The binder covers a patch of large ribosomal subunit protein bL21 where strands, bearing a tyrosine, a lysine and several aliphatic side chains, meet loops and a short helix. The binder is a helical miniprotein of 67 residues. Every structure and every effect on binding described here is computed, not measured.

Target sequence: MYAIVSTGGKQYKVAKGDVIDVEKLDAQPGDQVSLDVLLLADGSTTTSDPEALASEKVVAKVVDQHKAPKVTVFKFHKRKRYQRTRGHRQQLTTLEIVEVPGDVEAPVSASTAE

Starting binder: SDYYRIMRIRQLKEDIRQDKIHIQALIDKLRREGAGMSEKNRMQLINLIRTLQQILREDIAELRALQ

The predicted pose of the binder on its target:
């Protein structure tokens, strides 16, 4: 079971327990955030209808606010395609995925009528 | 440890298999229903397919790096 979620104009494949870095969110470590769902996938089954997904959210906990490692672009003197982002570090939010819709797997003992 | 690397390889292989199935299912949905969709919804579905295709490429690259 996984979902495709959207935040900050980017998309991420997530499952319960995943730790991902997303575009910076205005939240503090320890906060819970809800992410919009674009796709739910379980085995060979997919749900992608926006109407069906409008009420579905992935719940994540903010773990940290940090910057990515520096990104250095190569210089292309002849082309003047100077993508020089020297020392740039993208601001990121680390999320732990707490809940994915439909990912309610009962332990084996809890699945019995006992 | 090699145990965690091996487990990651197995997970990536399964992810790649599932990604291909899900991409095809979404392409089939676009073919089947695309003409009846709003332009917004049709573009959303196209963008979702593209997102999964990129994820598939990334999973393949990671698998190759671990093998």
């Amino acid at each position: 079971m996984y979902a495709i979620v959207s935040t900050g104009g980017k998309q991420y494949k997530v499952a319960k327990g995943d730790v991902i870095d997303v575009e910076k969110l205005d939240a503090q470590p320890g906060d819970q955030v809800s992410l919009d769902v674009l796709l739910l996938a379980d085995g060979s089954t997919t749900t992608s209808d926006p109407e069906a997904l409008a009420s579905e959210k992935v719940v994540a906990k903010v773990v940290d606010q940090h910057k990515a490692p520096k990104v250095t672009v190569f210089k292309f003197h002849k082309r003047k395609r100077y993508q020089r982002t020297r020392g740039h570090r993208q601001q990121l939010t680390t999320l732990e995925i707490v809940e994915v819709p439909g990912d309610v797997e009962a332990p084996v003992s809890a699945s019995t009528a006992e | 440890s090699d145990y965690y690397r091996i487990m990651r390889i197995r997970q990536l292989k399964e992810d790649i298999r599932q990604d291909k199935i899900h991409i095809q299912a979404l392409i089939d949905k676009l073919r089947r229903e695309g003409a009846g969709m709003s332009e917004k919804n049709r573009m959303q579905l196209i963008n979702l397919i593209r997102t999964l295709q990129q994820i598939l490429r990334e999973d393949i690259a990671e698998l190759r790096a671990l093998q």

Each step makes replacements in the reference, the best design so far, and is judged against it. Residues belong to the binder unless identified as the target's.

What do D15W, L26Y and I55E do to the starting design? Leu26 rests on target Leu39, while Ile55 lies against target Lys13, which Asp15 only grazes. Predicted affinity decreases sharply. The variant has no reliable placement, so the cause is uncertain, though tyrosine may be too bulky for the space leucine fills.

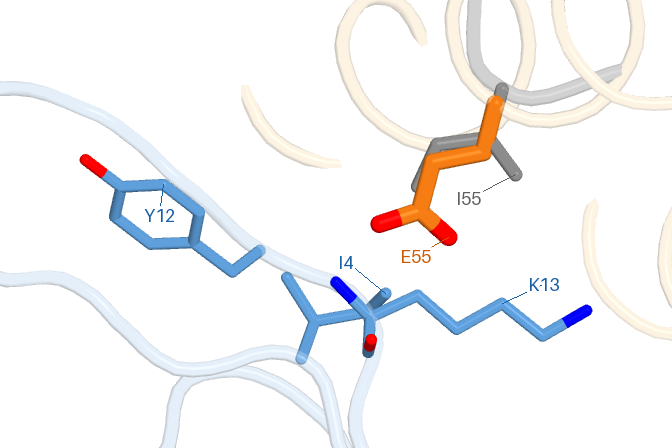
I55E laid onto the earlier pose, with the old side chain gray, the new one orange, and target Ile4, Tyr12 and Lys13 blue. Throughout, dashed lines are the polar contacts of just the one model drawn; a bond that most other predictions lack is treated as absent in the text.

How does the binder respond to Q18K, L52A and I55L? Gln18 has no regular partner, but Leu52 meets target Tyr2 and Ile55 meets target Lys13. The modelled interaction gets much weaker. No dependable arrangement emerges, perhaps because alanine removes nonpolar bulk from the interface.

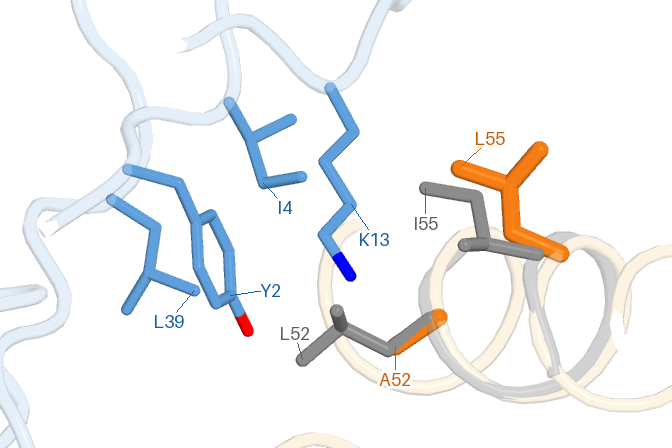
I55L and L52A laid onto the earlier pose, near target Tyr2, Ile4, Lys13 and Leu39.

What follows from D19Q with T51V? Asp19 forms a salt bridge with target Lys13, and Thr51 brushes target Ile4 and Gln11. The pair is predicted to boost binding, and both enter the reference. Gln19 only skims target Tyr2 and Lys13, while Val51 settles against target Gln11. Closer packing may outweigh the lost salt bridge, but neither replacement is tested alone.

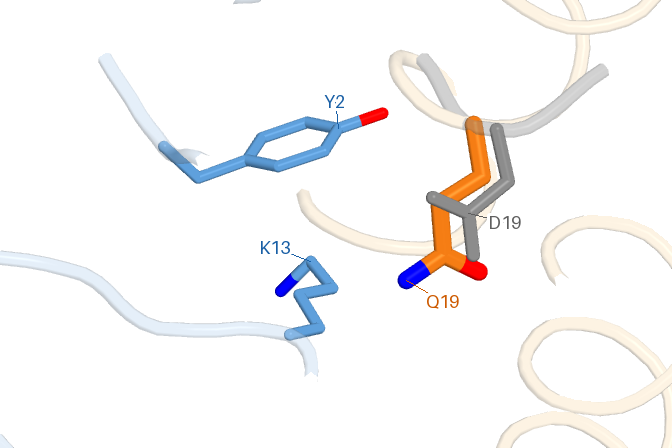
D19Q beside target Tyr2 and Lys13.

What about M43Q and Q44I? Met43 has no consistent contact, and Gln44 just reaches target Pro50. By the model, this variant is far less likely to bind. It cannot be placed with confidence, a result those sparse original contacts do not explain.

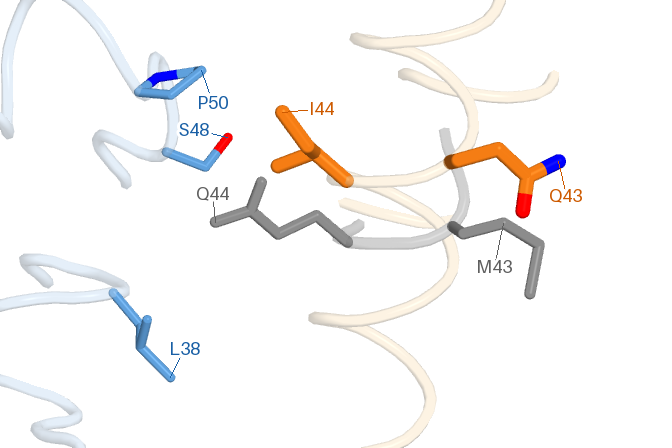
Q44I and M43Q with target Leu38, Ser48 and Pro50.

How do Q44R and V51T fare? Gln44 grazes target Pro50, and Val51 sits against target Gln11. The modelled interface improves, making this the reference. Arg44 lies along target Pro50 and hydrogen-bonds to the backbone of target Leu38 and Ser48, while the restored Thr51 only brushes target Gln11. Arginine's reach and hydrogen-bond donors plausibly suit these backbone carbonyls, although its share is not isolated.

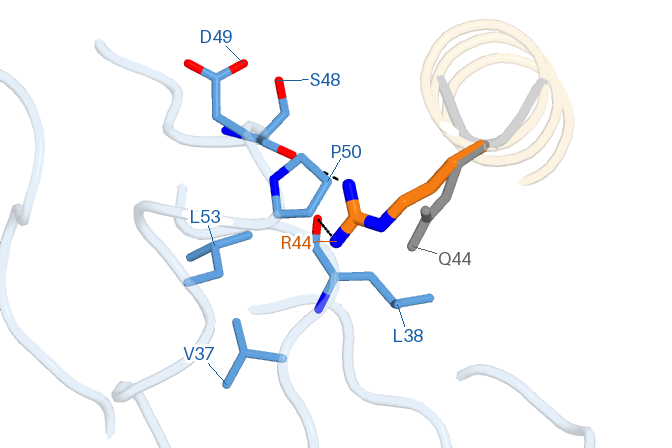
Q44R, with the old binder laid onto the new pose, near target Leu38, Ser48 and Pro50.

Where do A25N and N41D lead? Ala25 lightly touches target Thr46, and Asn41 rests on target Pro50. Predicted affinity decreases. Asn25 gains a hydrogen bond to the backbone of target Ser44, but Asp41 keeps only faint contact with the proline. The looser fit, or a new negative charge near an acidic stretch of the target, may cost more than the bond returns.

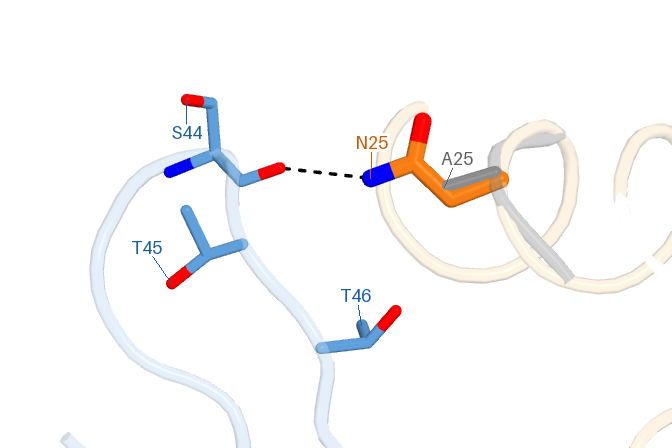
A25N beside target Ser44, Thr45 and Thr46.

What is the effect of R8A and L45H? Arg8 has no lasting contact with the target, and Leu45 skims target Ser48. The modelled interface deteriorates. Both new residues behave much like the old ones, but elsewhere a salt bridge between Asp15 and target Lys13 disappears, suggesting an indirect effect.

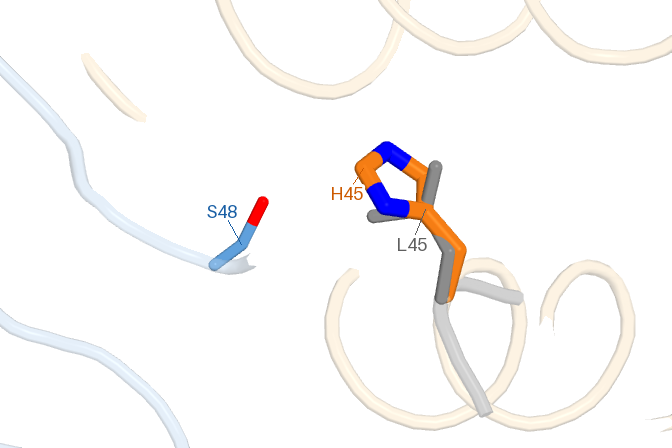
L45H beside target Ser48.

What happens with L26I, K29Q and L45R? Leu26 presses on target Leu39, Lys29 forms a salt bridge with target Asp49, and Leu45 grazes target Ser48. Together they are predicted to diminish binding greatly. No convincing complex results. Isoleucine's different branching and the removal of the charge pair are both possible causes.

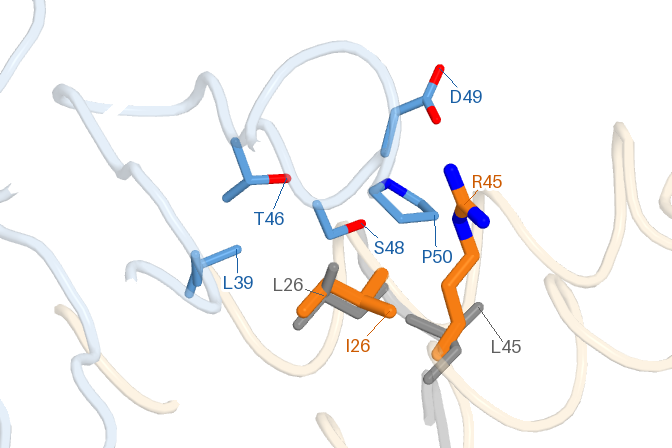
L26I and L45R among target Leu39, Thr46, Ser48 and Asp49.

How do Q18Y and L26S compare with the reference? Gln18 lacks a steady partner, whereas Leu26 sits on target Leu39. The modelled interaction gets far weaker. Tyr18 finds target Gly43 and Ser44, but Ser26 holds no contact. The new packing apparently cannot make up for exchanging a hydrophobic contact for a small polar side chain.

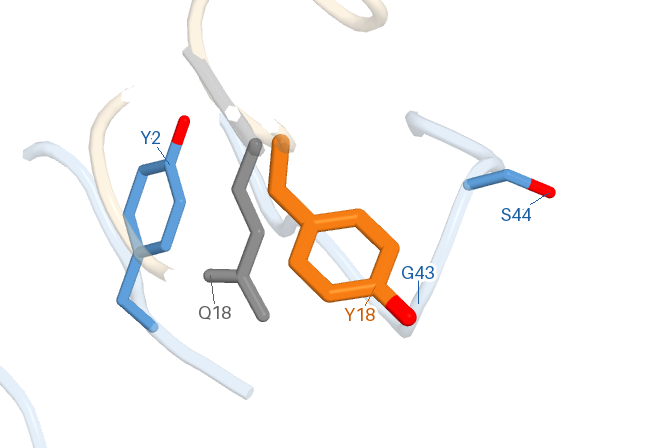
Q18Y near target Tyr2, Gly43 and Ser44.

What comes of R44I with D59L? Arg44 bonds to the backbone of target Leu38 and Ser48 and leans on target Pro50, while Asp59 has no settled contact. Predicted affinity decreases steeply. The binder's position becomes uncertain, possibly because an isoleucine side chain cannot supply those hydrogen bonds.

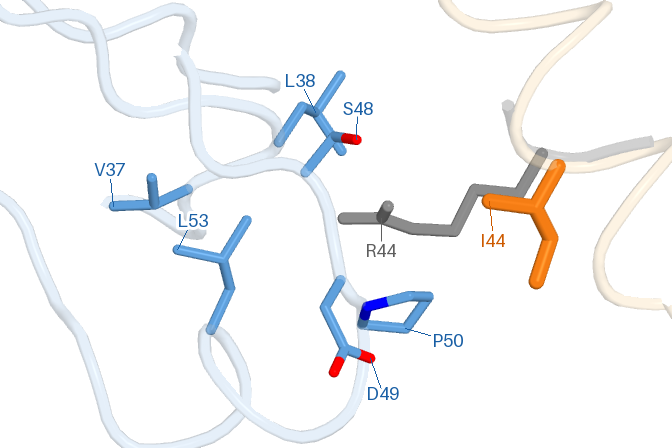
R44I near target Leu38, Ser48 and Pro50.

And L52A with D59N? In the current reference, Leu52 nestles against target Ile4 and Leu39, while Asp59 is unengaged. The modelled interface deteriorates severely, leaving no trustworthy placement. Both variants carrying Ala52 behave this way, which suggests that the nonpolar strand surface needs a larger side chain.

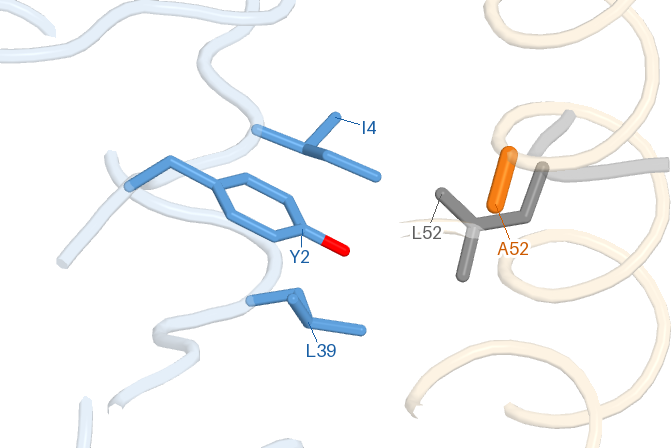
L52A facing target Tyr2, Ile4 and Leu39.

What do L12W and L45K bring? Leu12 makes no regular contact, and Leu45 just reaches target Ser48. The model finds this design much less likely to bind and gives it no clear position. The old contacts offer little explanation, though these leucines might help hold the binder's helices together.

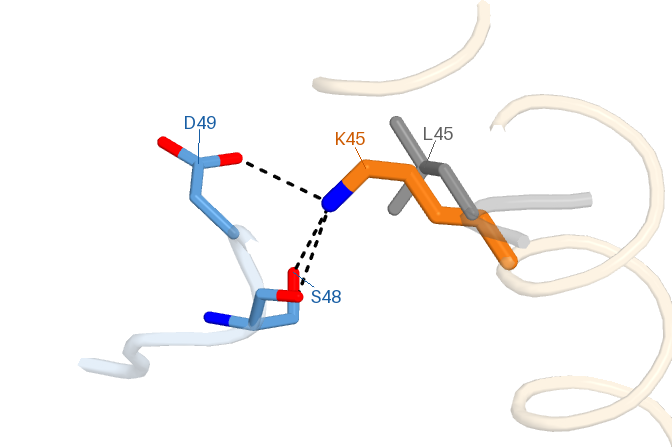
L45K beside target Ser48 and Asp49.

What if R44I is paired with D59E? Arg44 again starts out bonded to the target backbone and lying on target Pro50, with Asp59 unpartnered. This combination is predicted to diminish binding markedly. Ile44 keeps the proline contact but loses the hydrogen bonds, and Glu59 gains a salt bridge to target Lys13. The backbone bonds seem to be worth more than that charge pair.

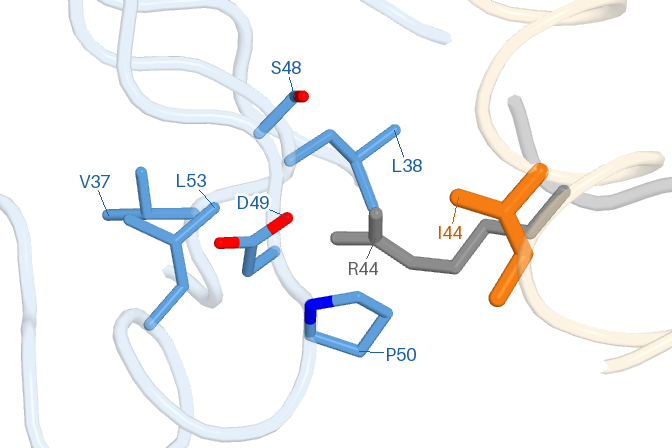
R44I with target Leu38, Ser48, Asp49 and Pro50.

How do D2H and I21Q play out? Asp2 has no stable contact, and Ile21 brushes target Ser44. Predicted affinity is essentially unchanged, and the reference stays. Neither new residue engages the target consistently, so the light touch at position 21 appears dispensable.

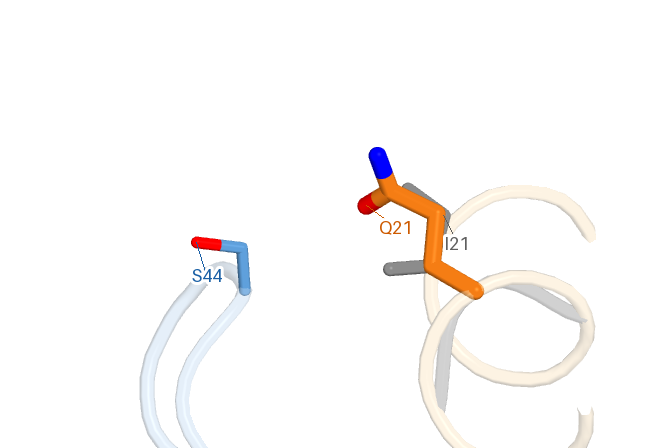
I21Q beside target Ser44.

What results from L26V, N41L and L45A? Leu26 rests on target Leu39 and Asn41 on target Pro50, while Leu45 skims target Ser48. The modelled interaction gets much weaker. Leu41 preserves the proline contact, but Val26 scarcely reaches target Leu39 and Thr46, Ala45 loses touch, and Leu48 comes away from target Ile4. The shorter side chains probably loosen the hydrophobic centre of the interface.

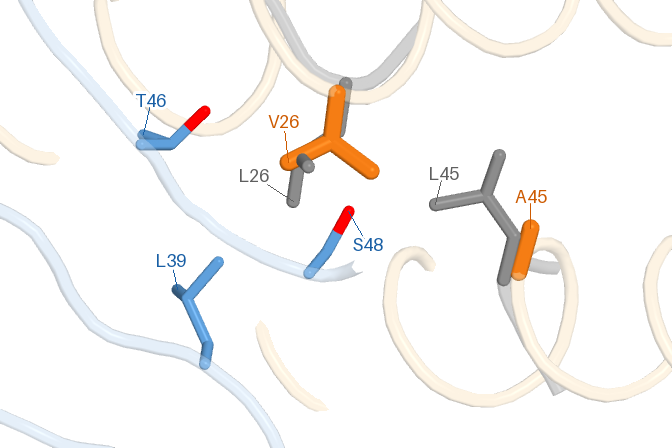
L26V and L45A near target Leu39, Thr46 and Ser48.

Where do Q18L, Q19L and A25N take the design? Gln18 has no regular partner, Gln19 grazes target Tyr2 and Lys13, and Ala25 grazes target Thr46. Predicted affinity increases, and all three join the reference. Leu18 and Leu19 lightly touch target Gly43 and Tyr2, respectively, and Asn25 hydrogen-bonds to the backbone of target Ser44. That bond and the added nonpolar surface may both help, but the same bond appeared in the rejected variant with N41D, so it is no guarantee.

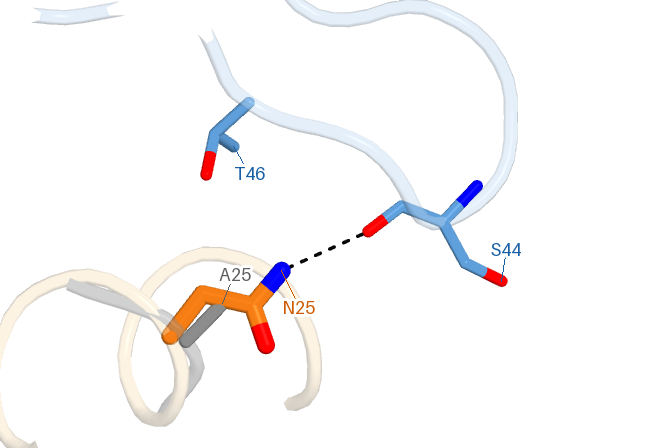
A25N near target Ser44 and Thr46.

What do L18N, L19M and K29N change? Leu18 and Leu19 brush target Gly43 and Tyr2, and Lys29 pairs with target Asp49. The modelled interface deteriorates greatly. Met19 lies against target Lys13, but Asn18 loses contact and Asn29 only skims target Ser48. Losing the salt bridge is a plausible cause, even though an unfavorable approach of Glu33 to target Asp49 also disappears.

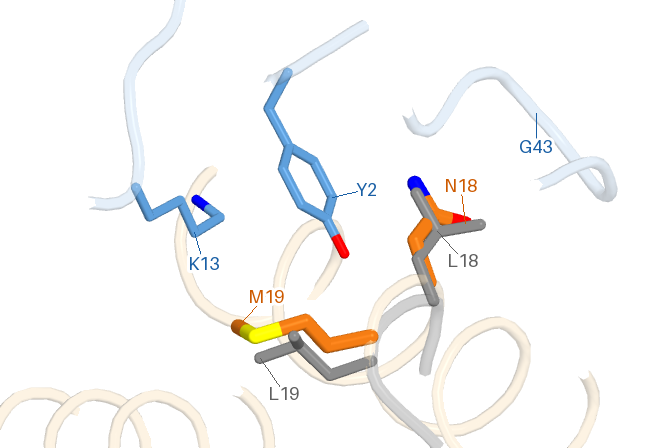
L19M and L18N with target Tyr2, Lys13 and Gly43.

The best design overall comes from the step combining Q18L, Q19L and A25N. It differs from the start by Q18L, D19L, A25N and Q44R, has a confidently modelled interface, and is predicted to bind far better.

Its sequence: SDYYRIMRIRQLKEDIRLLKIHIQNLIDKLRREGAGMSEKNRMRLINLIRTLQQILREDIAELRALQ

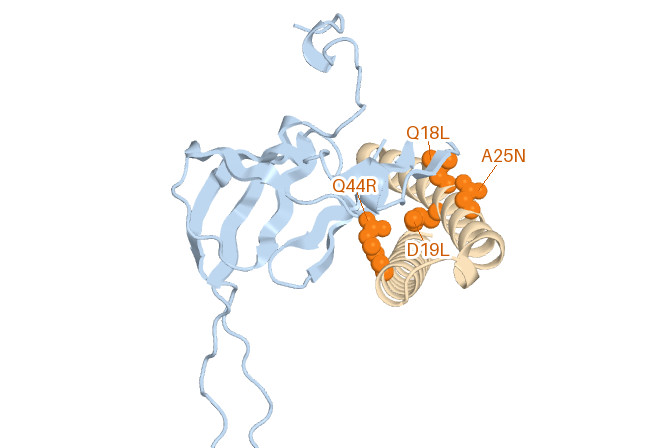
The whole final complex, with the target pale blue, the binder pale orange, and side chains that differ from the start as orange spheres.

For this target, the predictions favor a well-filled hydrophobic centre: Leu26 on target Leu39, Leu48 on target Ile4 and Leu38, and Leu52 on target Ile4 and Leu39, with Ile55 alongside on target Lys13. His22, never replaced, fits against target Tyr2, Ala41, Ser44 and Thr46 and hydrogen-bonds to that tyrosine and to the backbone of target Gly43.

Around this centre, they favor polar side chains that reach the target's backbone, Arg44 and more tentatively Asn25, together with a positive Lys29 opposite target Asp49. Leucines are accommodated at positions 18 and 19, and positions 2 and 21 appear tolerant. Since replacements always come in groups, the warnings are inferences: avoid resizing or reshaping Leu26, shrinking Leu52, putting isoleucine at 44, neutralizing Lys29 or disturbing Leu45. In these models, a contact gained elsewhere does not make up for losing the central packing or the backbone bonds of Arg44.